Biochemist: The target is a DUF2867 domain-containing protein from Pseudomonadota, possibly just one domain of it. Where does our nanobody sit?

Structural biologist: On a loop and the adjoining strand, with helices nearby. All structures and outcomes here are computed, and none has been checked by experiment.

Biochemist: The target sequence is MMKVIAAELPSHSALLKRVGALDFLDCYRVESVLEPRQAADIITDFPLWARSLIYVRNAITSPFGLSKNGPIAEDKVGFFPVESDSDSELIAGFNDKHLDFRVSVMSHQGHVYLATWVHPNNMAGTLYLNAILPFHIVIARNALMRVGSHCSRVRHEHLGKEKRS

The starting nanobody is QVQLQESGGGLVQAGGSLRLSCAASAALSSIGNVGWYRQAPGKERAAAAAAVGGVSKPAADSVKGRFTISRDNAKNTVYLQMNSLKPEDTAVYYCAAQVRVPFFENYWGQGTQVTVSS

Predicted complex (target, then binder):
């Protein structure tokens, strides 16, 4: 049974260089052997109900001028421009006039970690963060639940491909 | 509402050490990230050290290896150990804490003066 739990950000995360004491940071983990890029692709492939929550979030936050498609970038996971992609950690996100944010997807000791960092640049950014926080928690936990389930599905698919005709 | 109270500031000779304390009015286990900021005369407030995700990190290269933040949840206290002090470290030092429940909010202490003489 995959279980998503709150976790501390691993000490080797490159995200730590960005995070100040007054910034928002959360982290969740799930048991999985997926590499960071594989996990990030699953995390950002939102199911229909999560996309509906994102539409509600965007409607609430439209006065802040956030792009519905994210910025143009050569490499993305979902809407998020990839900042770095290593064997142990993928970081994606961008800066905006109201807030800067990054998500980190890490593989560490048989687990996948999903961390979110937000630095509000002004009061509007702080208000936005507080408005989206319950949506973020639901979406982030579900995303990791799908990562845990994907490892099980990959094992089933692999076993099926090994059978002989 | 969280209240933060700093102590341990004062005058110290260059090369010396000082430990600042920050007492919190709420249990530290319910407080997220904590940090120390400093404001030198005529300068903007800048981060000195932070405890983020259970990891102590220096905020800038100028204090790397000299400043260490720690927390004692049993005493509801955050500490800043400052070693190898330099006159450039002279500033008012502020304790700051982030609370995430029920809302994301940041709290500041009143500040404590640290003066490093040559």
């Amino acid at each position: 049974m995959m279980k998503v739990i709150a976790a501390e950000l691993p000490s080797h995360s490159a995200l730590l260089k960005r995070v100040g004491a007054l910034d928002f940071l959360d982290c969740y983990r799930v048991e999985s052997v997926l590499e960071p890029r594989q996990a990030a692709d699953i995390i950002t492939d939102f199911p229909l109900w999560a996309r509906s929550l994102i539409y509600v979030r965007n409607a609430i936050t439209s006065p802040f001028g956030l792009s519905k498609n994210g910025p143009i970038a050569e490499d993305k996971v979902g809407f998020f421009p990839v900042e770095s992609d290593s064997d142990s950690e993928l970081i994606a996100g961008f800066n905006d006039k109201h807030l800067d944010f990054r998500v980190s997807v890490m593989s560490h000791q048989g687990h996948v970690y999903l961390a979110t960092w937000v630095h509000p640049n002004n009061m509007a950014g702080t208000l936005y963060l507080n408005a989206i926080l319950p949506f973020h928690i639901v979406i982030a936990r579900n995303a990791l639940m799908r990562v845990g389930s994907h490892c099980s599905r990959v094992r089933h698919e692999h076993l099926g491909k090994e059978k002989r005709s | 509402q969280v209240q933060l109270q700093e102590s341990g500031g004062g005058l110290v000779q260059a090369g010396g050490s000082l430990r600042l304390s920050c007492a919190a009015s709420a249990a530290l286990s319910s407080i997220g990230n904590v940090g120390w900021y400093r404001q030198a005369p005529g300068k903007e407030r800048a981060a000195a050290a932070a405890a983020v995700g259970g990891v102590s990190k220096p905020a800038a290269d100028s204090v790397k290896g000299r400043f260490t933040i720690s927390r004692d949840n049993a005493k509801n206290t955050v500490y800043l150990q400052m070693n190898s002090l330099k006159p450039e470290d002279t500033a008012v030092y502020y304790c700051a804490a982030q609370v995430r429940v029920p809302f994301f909010e940041n709290y500041w202490g009143q500040g404590t003066q640290v003066t490093v003489s040559s």

Numbering is sequential along each chain, without an antibody scheme. Each mutant is compared with the parent sequence, meaning the best design so far. What does serine in place of the binder's Phe104 do?

Structural biologist: It is predicted to be deleterious. This CDR3 phenylalanine rests against the target's Asp23, Phe24 and Leu129, and its backbone hydrogen-bonds to Asn130. Serine gives no reliable pose, probably because it cannot cover that largely hydrophobic patch.

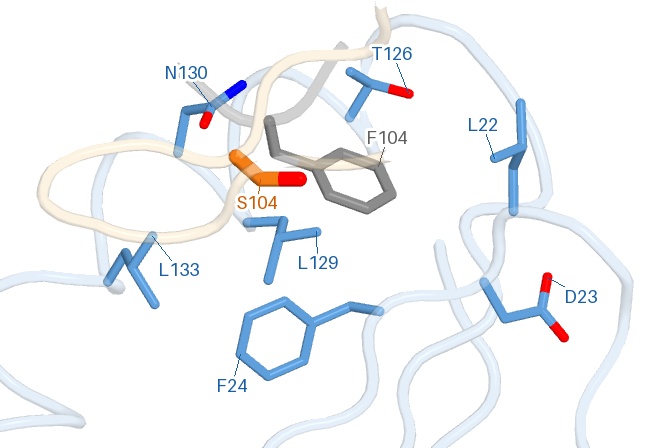
Serine in place of Phe104 near target Asp23, Phe24, Leu129 and Asn130, with the old side chain gray, the new one orange and the target blue. These views use one predicted model apiece and draw its polar contacts as dashes; some don't hold up in repeat predictions, and the text doesn't count them.

Biochemist: And phenylalanine in place of Gly35, in CDR1?

Structural biologist: The predicted effect is negative. The glycine only grazes the target's Ala21, and the mutant cannot be placed with confidence. There may be no room for a ring.

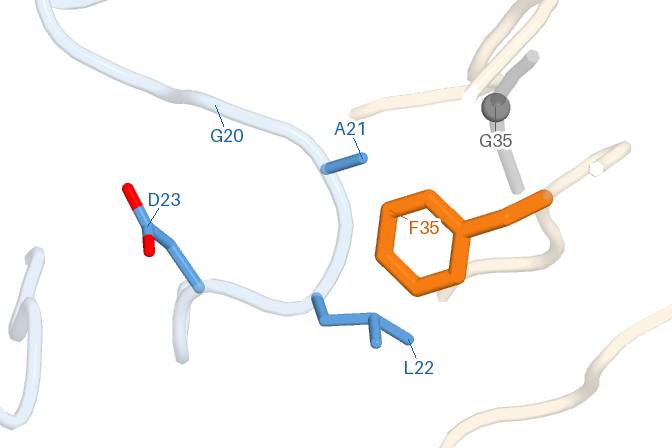
Phenylalanine in place of Gly35, near target Ala21 and Leu22.

Biochemist: What about leucine in place of Phe104?

Structural biologist: That is predicted to be deleterious, and the complex becomes uncertain. Since leucine is hydrophobic too, the patch around target Phe24 and Leu129 seems to need the ring's size or flat shape.

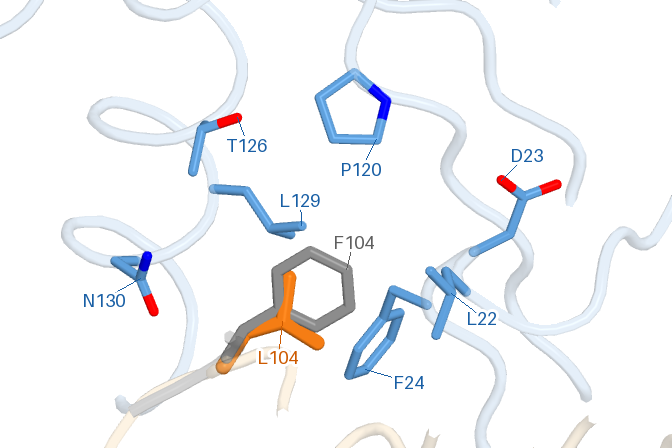
Leucine in place of Phe104, near target Asp23, Phe24 and Leu129.

Biochemist: Threonine in place of Asn33, in CDR1?

Structural biologist: The predicted effect is negative. Asparagine touches the target's Ala21 and hydrogen-bonds to the Asp23 backbone. The mutant has no dependable pose, perhaps because the shorter, branched threonine cannot reach the same way.

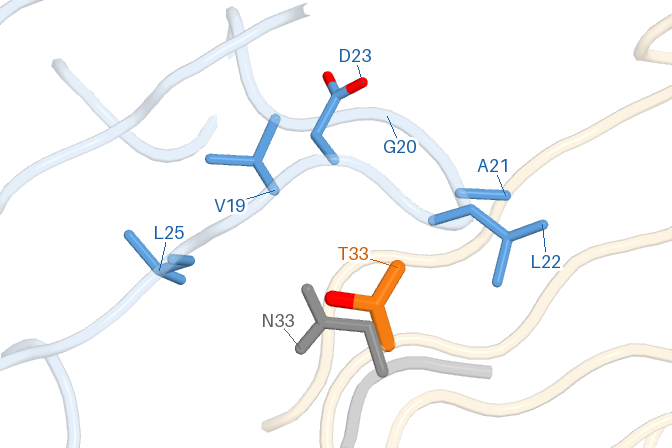
Threonine in place of Asn33, near target Ala21 and Asp23.

Biochemist: In CDR2, how does tyrosine in place of Val52 fare?

Structural biologist: It is predicted to be deleterious. The valine lies against the target's Val19, whereas tyrosine leaves the binding mode unresolved. Its large ring may crowd the target loop.

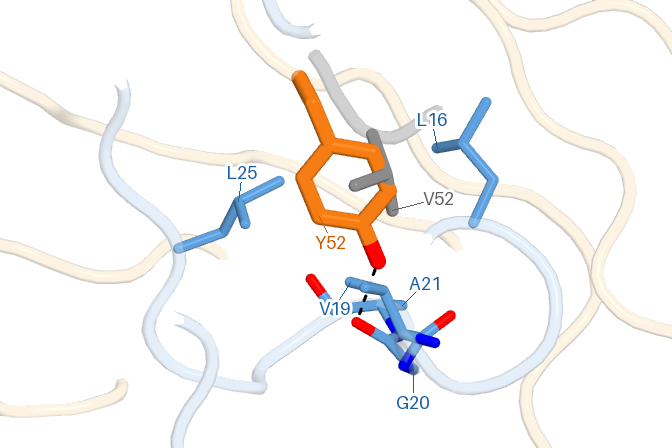
Tyrosine in place of Val52, near target Leu16 and Val19.

Biochemist: And tyrosine in place of Gly54, in the same CDR?

Structural biologist: The predicted effect is negative, with no trustworthy pose. The glycine merely brushes the target's Glu8, so its contacts explain little. CDR2 may need glycine's backbone freedom here.

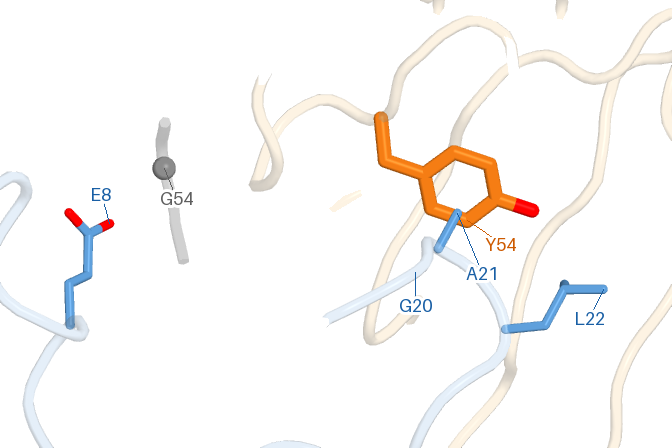
Tyrosine in place of Gly54, overlaid on the parent's pose, with target Glu8, Gly20 and Ala21.

Biochemist: What happens with aspartate in place of Asn106, in CDR3?

Structural biologist: This substitution is predicted to be deleterious. Asparagine leans on the target's Leu22 and hydrogen-bonds to its backbone, while the mutant's placement is doubtful. Aspartate loses the amide donor and brings a charge beside leucine, and either could be costly.

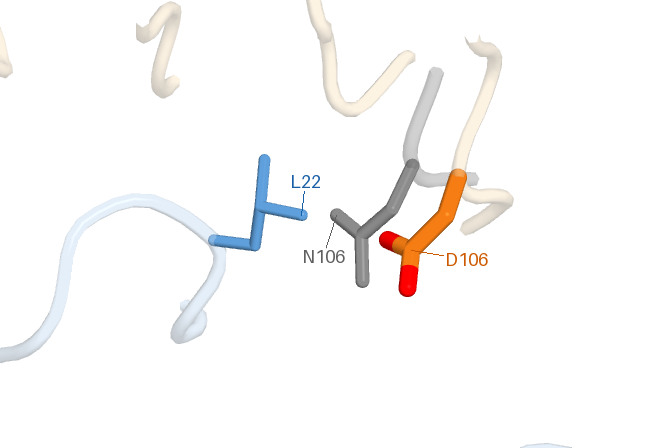
Aspartate in place of Asn106, beside target Leu22.

Biochemist: Glycine in place of Arg100, also in CDR3?

Structural biologist: Its predicted effect is negative. Arginine lies along the target's Phe24 and hydrogen-bonds to the Leu25 backbone. No convincing complex emerges with glycine, which has no side chain to offer this strand and may loosen CDR3.

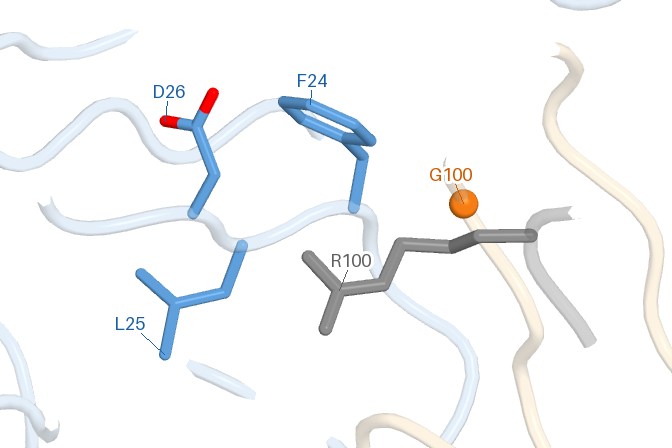
Glycine in place of Arg100, near target Phe24 and Leu25.

Biochemist: How about isoleucine in place of Val52?

Structural biologist: That is predicted to be beneficial. Isoleucine keeps the contact with the target's Val19 and also reaches Leu16 in the neighbouring helix. An extra carbon seems to fill hydrophobic space without tyrosine's bulk. This mutant becomes the parent sequence.

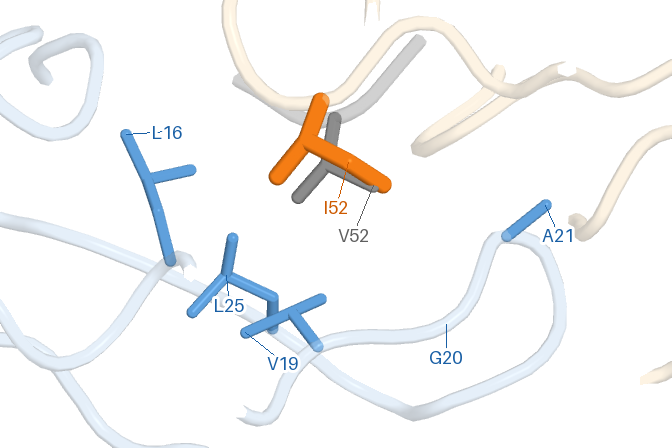
Isoleucine in place of Val52, near target Leu16 and Val19.

Biochemist: On that background, phenylalanine in place of Arg100?

Structural biologist: The predicted effect is strongly negative. In this parent, arginine rests on the target's Phe24, though its hydrogen bond to Leu25 is absent. Phenylalanine yields no credible pose, suggesting that a rigid, nonpolar ring fits poorly against this strand.

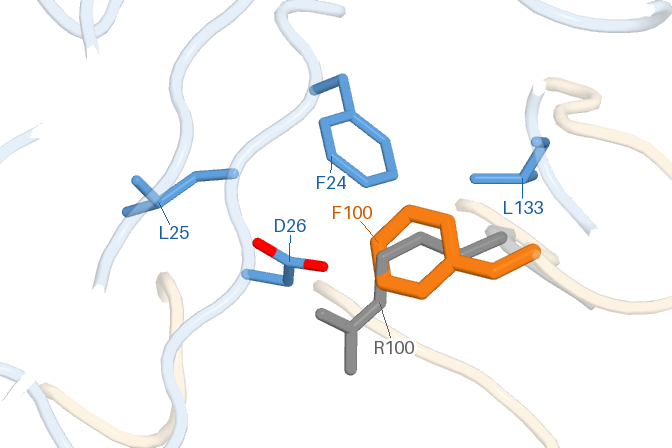
Phenylalanine in place of Arg100, near target Phe24 and Leu25.

Biochemist: Tyrosine in place of Ala96, at the base of CDR3?

Structural biologist: It is predicted to be deleterious. Alanine makes glancing contact with the target's Leu22, and with tyrosine the arrangement is unclear. The ring might take up space that the leucine needs.

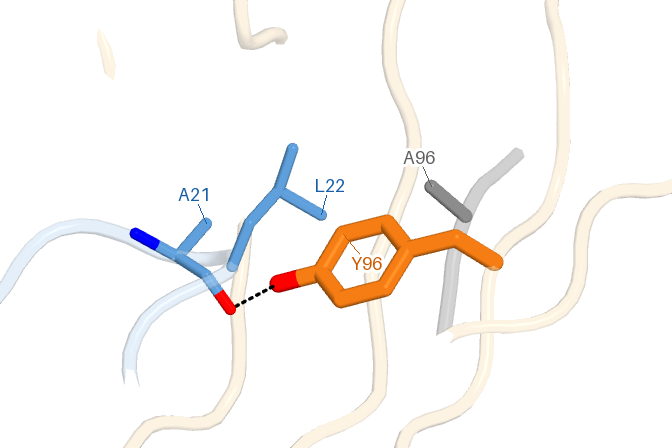
Tyrosine in place of Ala96, near target Ala21 and Leu22.

Biochemist: And proline in place of the binder's Ala97?

Structural biologist: That is predicted to be highly deleterious, and no firm pose results. Alanine hardly meets the target's Leu22, so lost contact is an unlikely cause. Proline lacks a backbone NH and may distort the strand leading into CDR3.

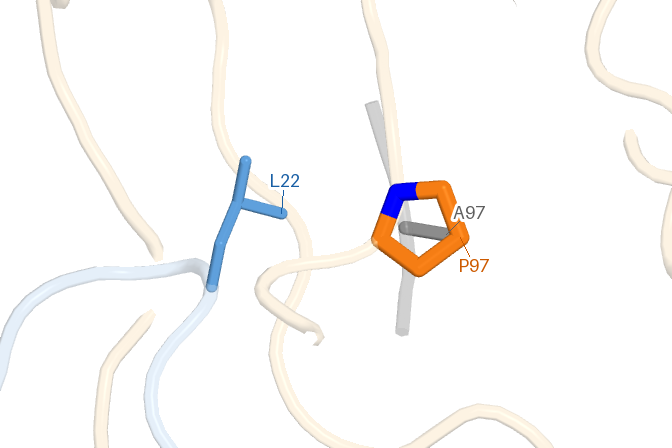
Proline in place of Ala97, overlaid on the parent's pose, with target Leu22.

Biochemist: What does asparagine in place of Arg100 do?

Structural biologist: The predicted effect is positive. Asparagine keeps the contact with the target's Phe24 and restores a hydrogen bond to the Leu25 backbone. Meanwhile, the binder's Gln98 loses its hydrogen bond to the target's Asp23 backbone and settles against Leu22 and Asp23. A compact amide may suit the strand better than flexible arginine, while offering a bond that glycine and phenylalanine side chains cannot. The parent sequence now carries Ile52 and Asn100.

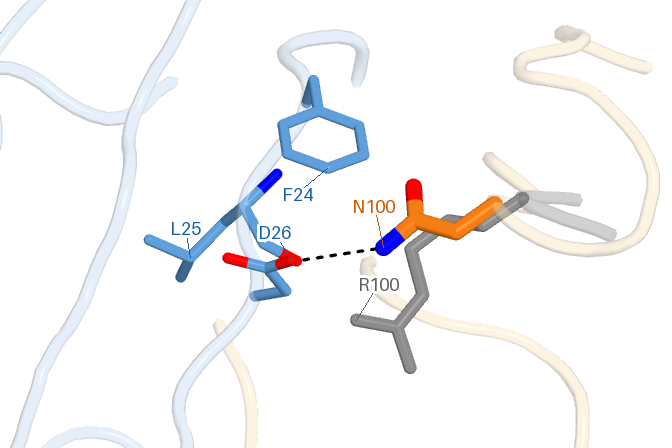
Asparagine in place of Arg100, near target Phe24 and Leu25.

Biochemist: Glutamine in place of Asn33?

Structural biologist: The predicted effect is sharply negative. Glutamine touches the target's Leu25, giving up the Ala21 contact and the bond to the Asp23 backbone. The binder's Gln98 gains a hydrogen bond to the target's Leu22 backbone, but Phe104 loses a contact it has in the parent with target Pro120. Taken with threonine, this suggests that asparagine's length and shape matter more than polarity alone.

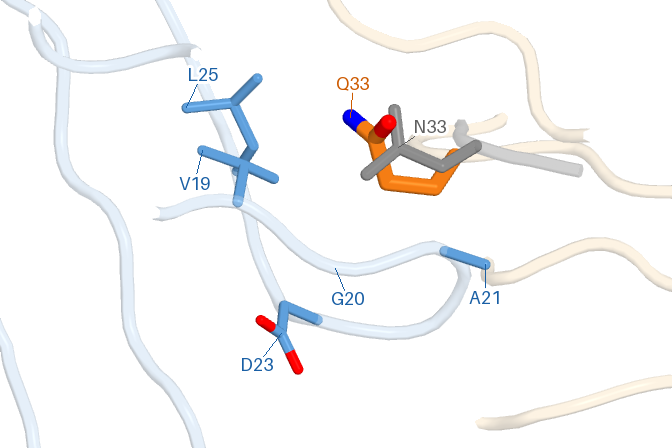
Glutamine in place of Asn33, near target Ala21, Asp23 and Leu25.

Biochemist: What about proline in place of Ala96?

Structural biologist: It is predicted to be severely deleterious, leaving the docking uncertain. Alanine's faint contact with the target's Leu22 hardly accounts for that. As at position 97, proline probably disturbs the backbone supporting CDR3.

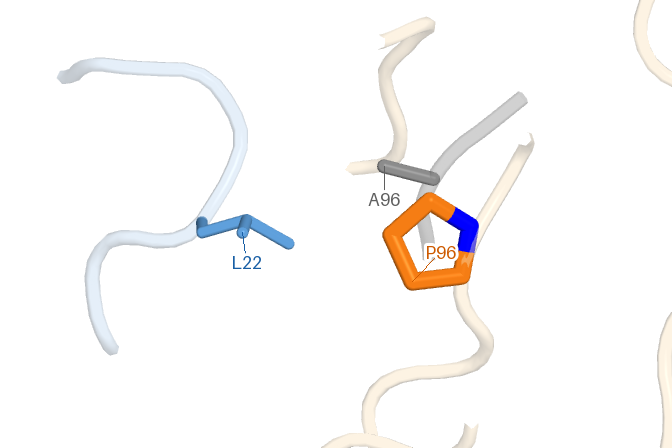
Proline in place of Ala96, beside target Leu22.

Biochemist: And alanine in place of Gln98, in CDR3?

Structural biologist: This one is predicted to be beneficial. Glutamine touches the target's Leu22 and Asp23, while alanine keeps only Leu22. The contacts alone do not explain the gain, though removing a long polar group that no longer hydrogen-bonds to the target might ease the fit. The substitution is carried forward.

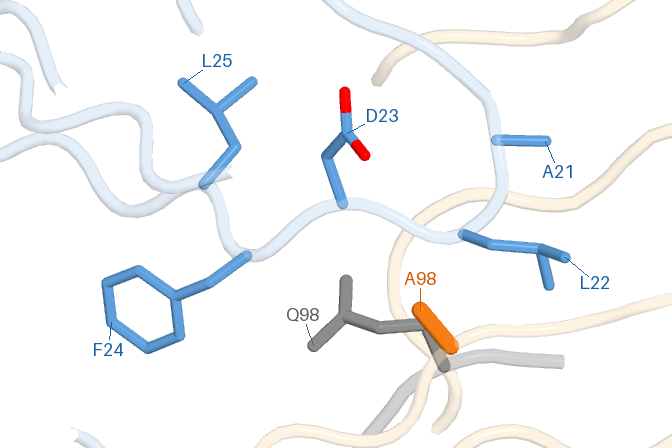
Alanine in place of Gln98, near target Leu22 and Asp23.

Biochemist: Which design comes out best overall?

Structural biologist: The one combining Ile52, Ala98 and Asn100. It is predicted to be far better than the start, although its interface is modelled with only moderate confidence.

Its sequence is QVQLQESGGGLVQAGGSLRLSCAASAALSSIGNVGWYRQAPGKERAAAAAAIGGVSKPAADSVKGRFTISRDNAKNTVYLQMNSLKPEDTAVYYCAAAVNVPFFENYWGQGTQVTVSS

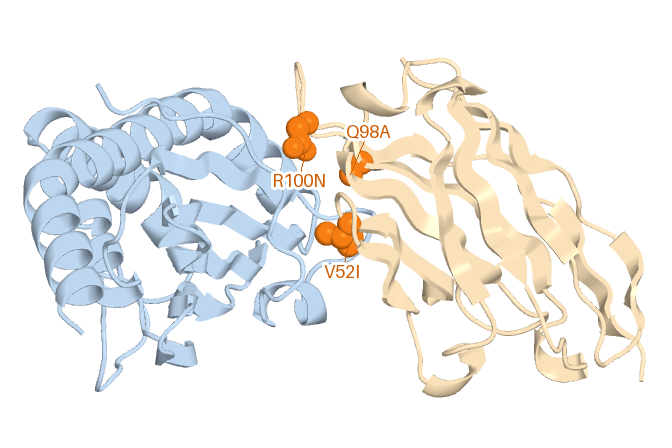
The whole final complex, with the target pale blue, the binder pale orange and side chains that differ from the start as orange spheres.

Biochemist: So what does this target want from a binder?

Structural biologist: The predictions favor a close fit around its loop. Target Leu22 is surrounded by the binder's framework residues Tyr37 and Trp108, along with Ala96, Ala98 and Asn106, while target Ala21 meets the binder's Asn33 and Ala50. Small side chains are preferred at binder positions 35, 96 and 98, and asparagine at 33 and 106, even though neither asparagine keeps its hydrogen bond in the final model.

On one flank, the binder's medium-sized, hydrophobic Ile52 covers target Leu16 and Val19. Binder Lys57 hydrogen-bonds to their backbones, Val55 touches target Ser11 and Leu16, and the Gly54 backbone bonds to target Glu8. On the other flank, the predictions favor a compact amide at binder position 100, facing target Phe24 and the Leu25 backbone. They also favor phenylalanine at 104, spanning target Asp23, Phe24, Pro120 and Leu129, with its backbone and neighbouring Phe103 engaging target Asn130. The framework contacts, Ala50, Val55, Lys57 and Phe103 are never varied, so their importance is inferred from the structures alone.

Among the binder substitutions tried, the predictions argue against aromatic rings at 35, 52, 54, 96 and 100, and against proline at 96 or 97. They also discourage threonine or glutamine at 33, glycine at 100, aspartate at 106, and shrinking Phe104.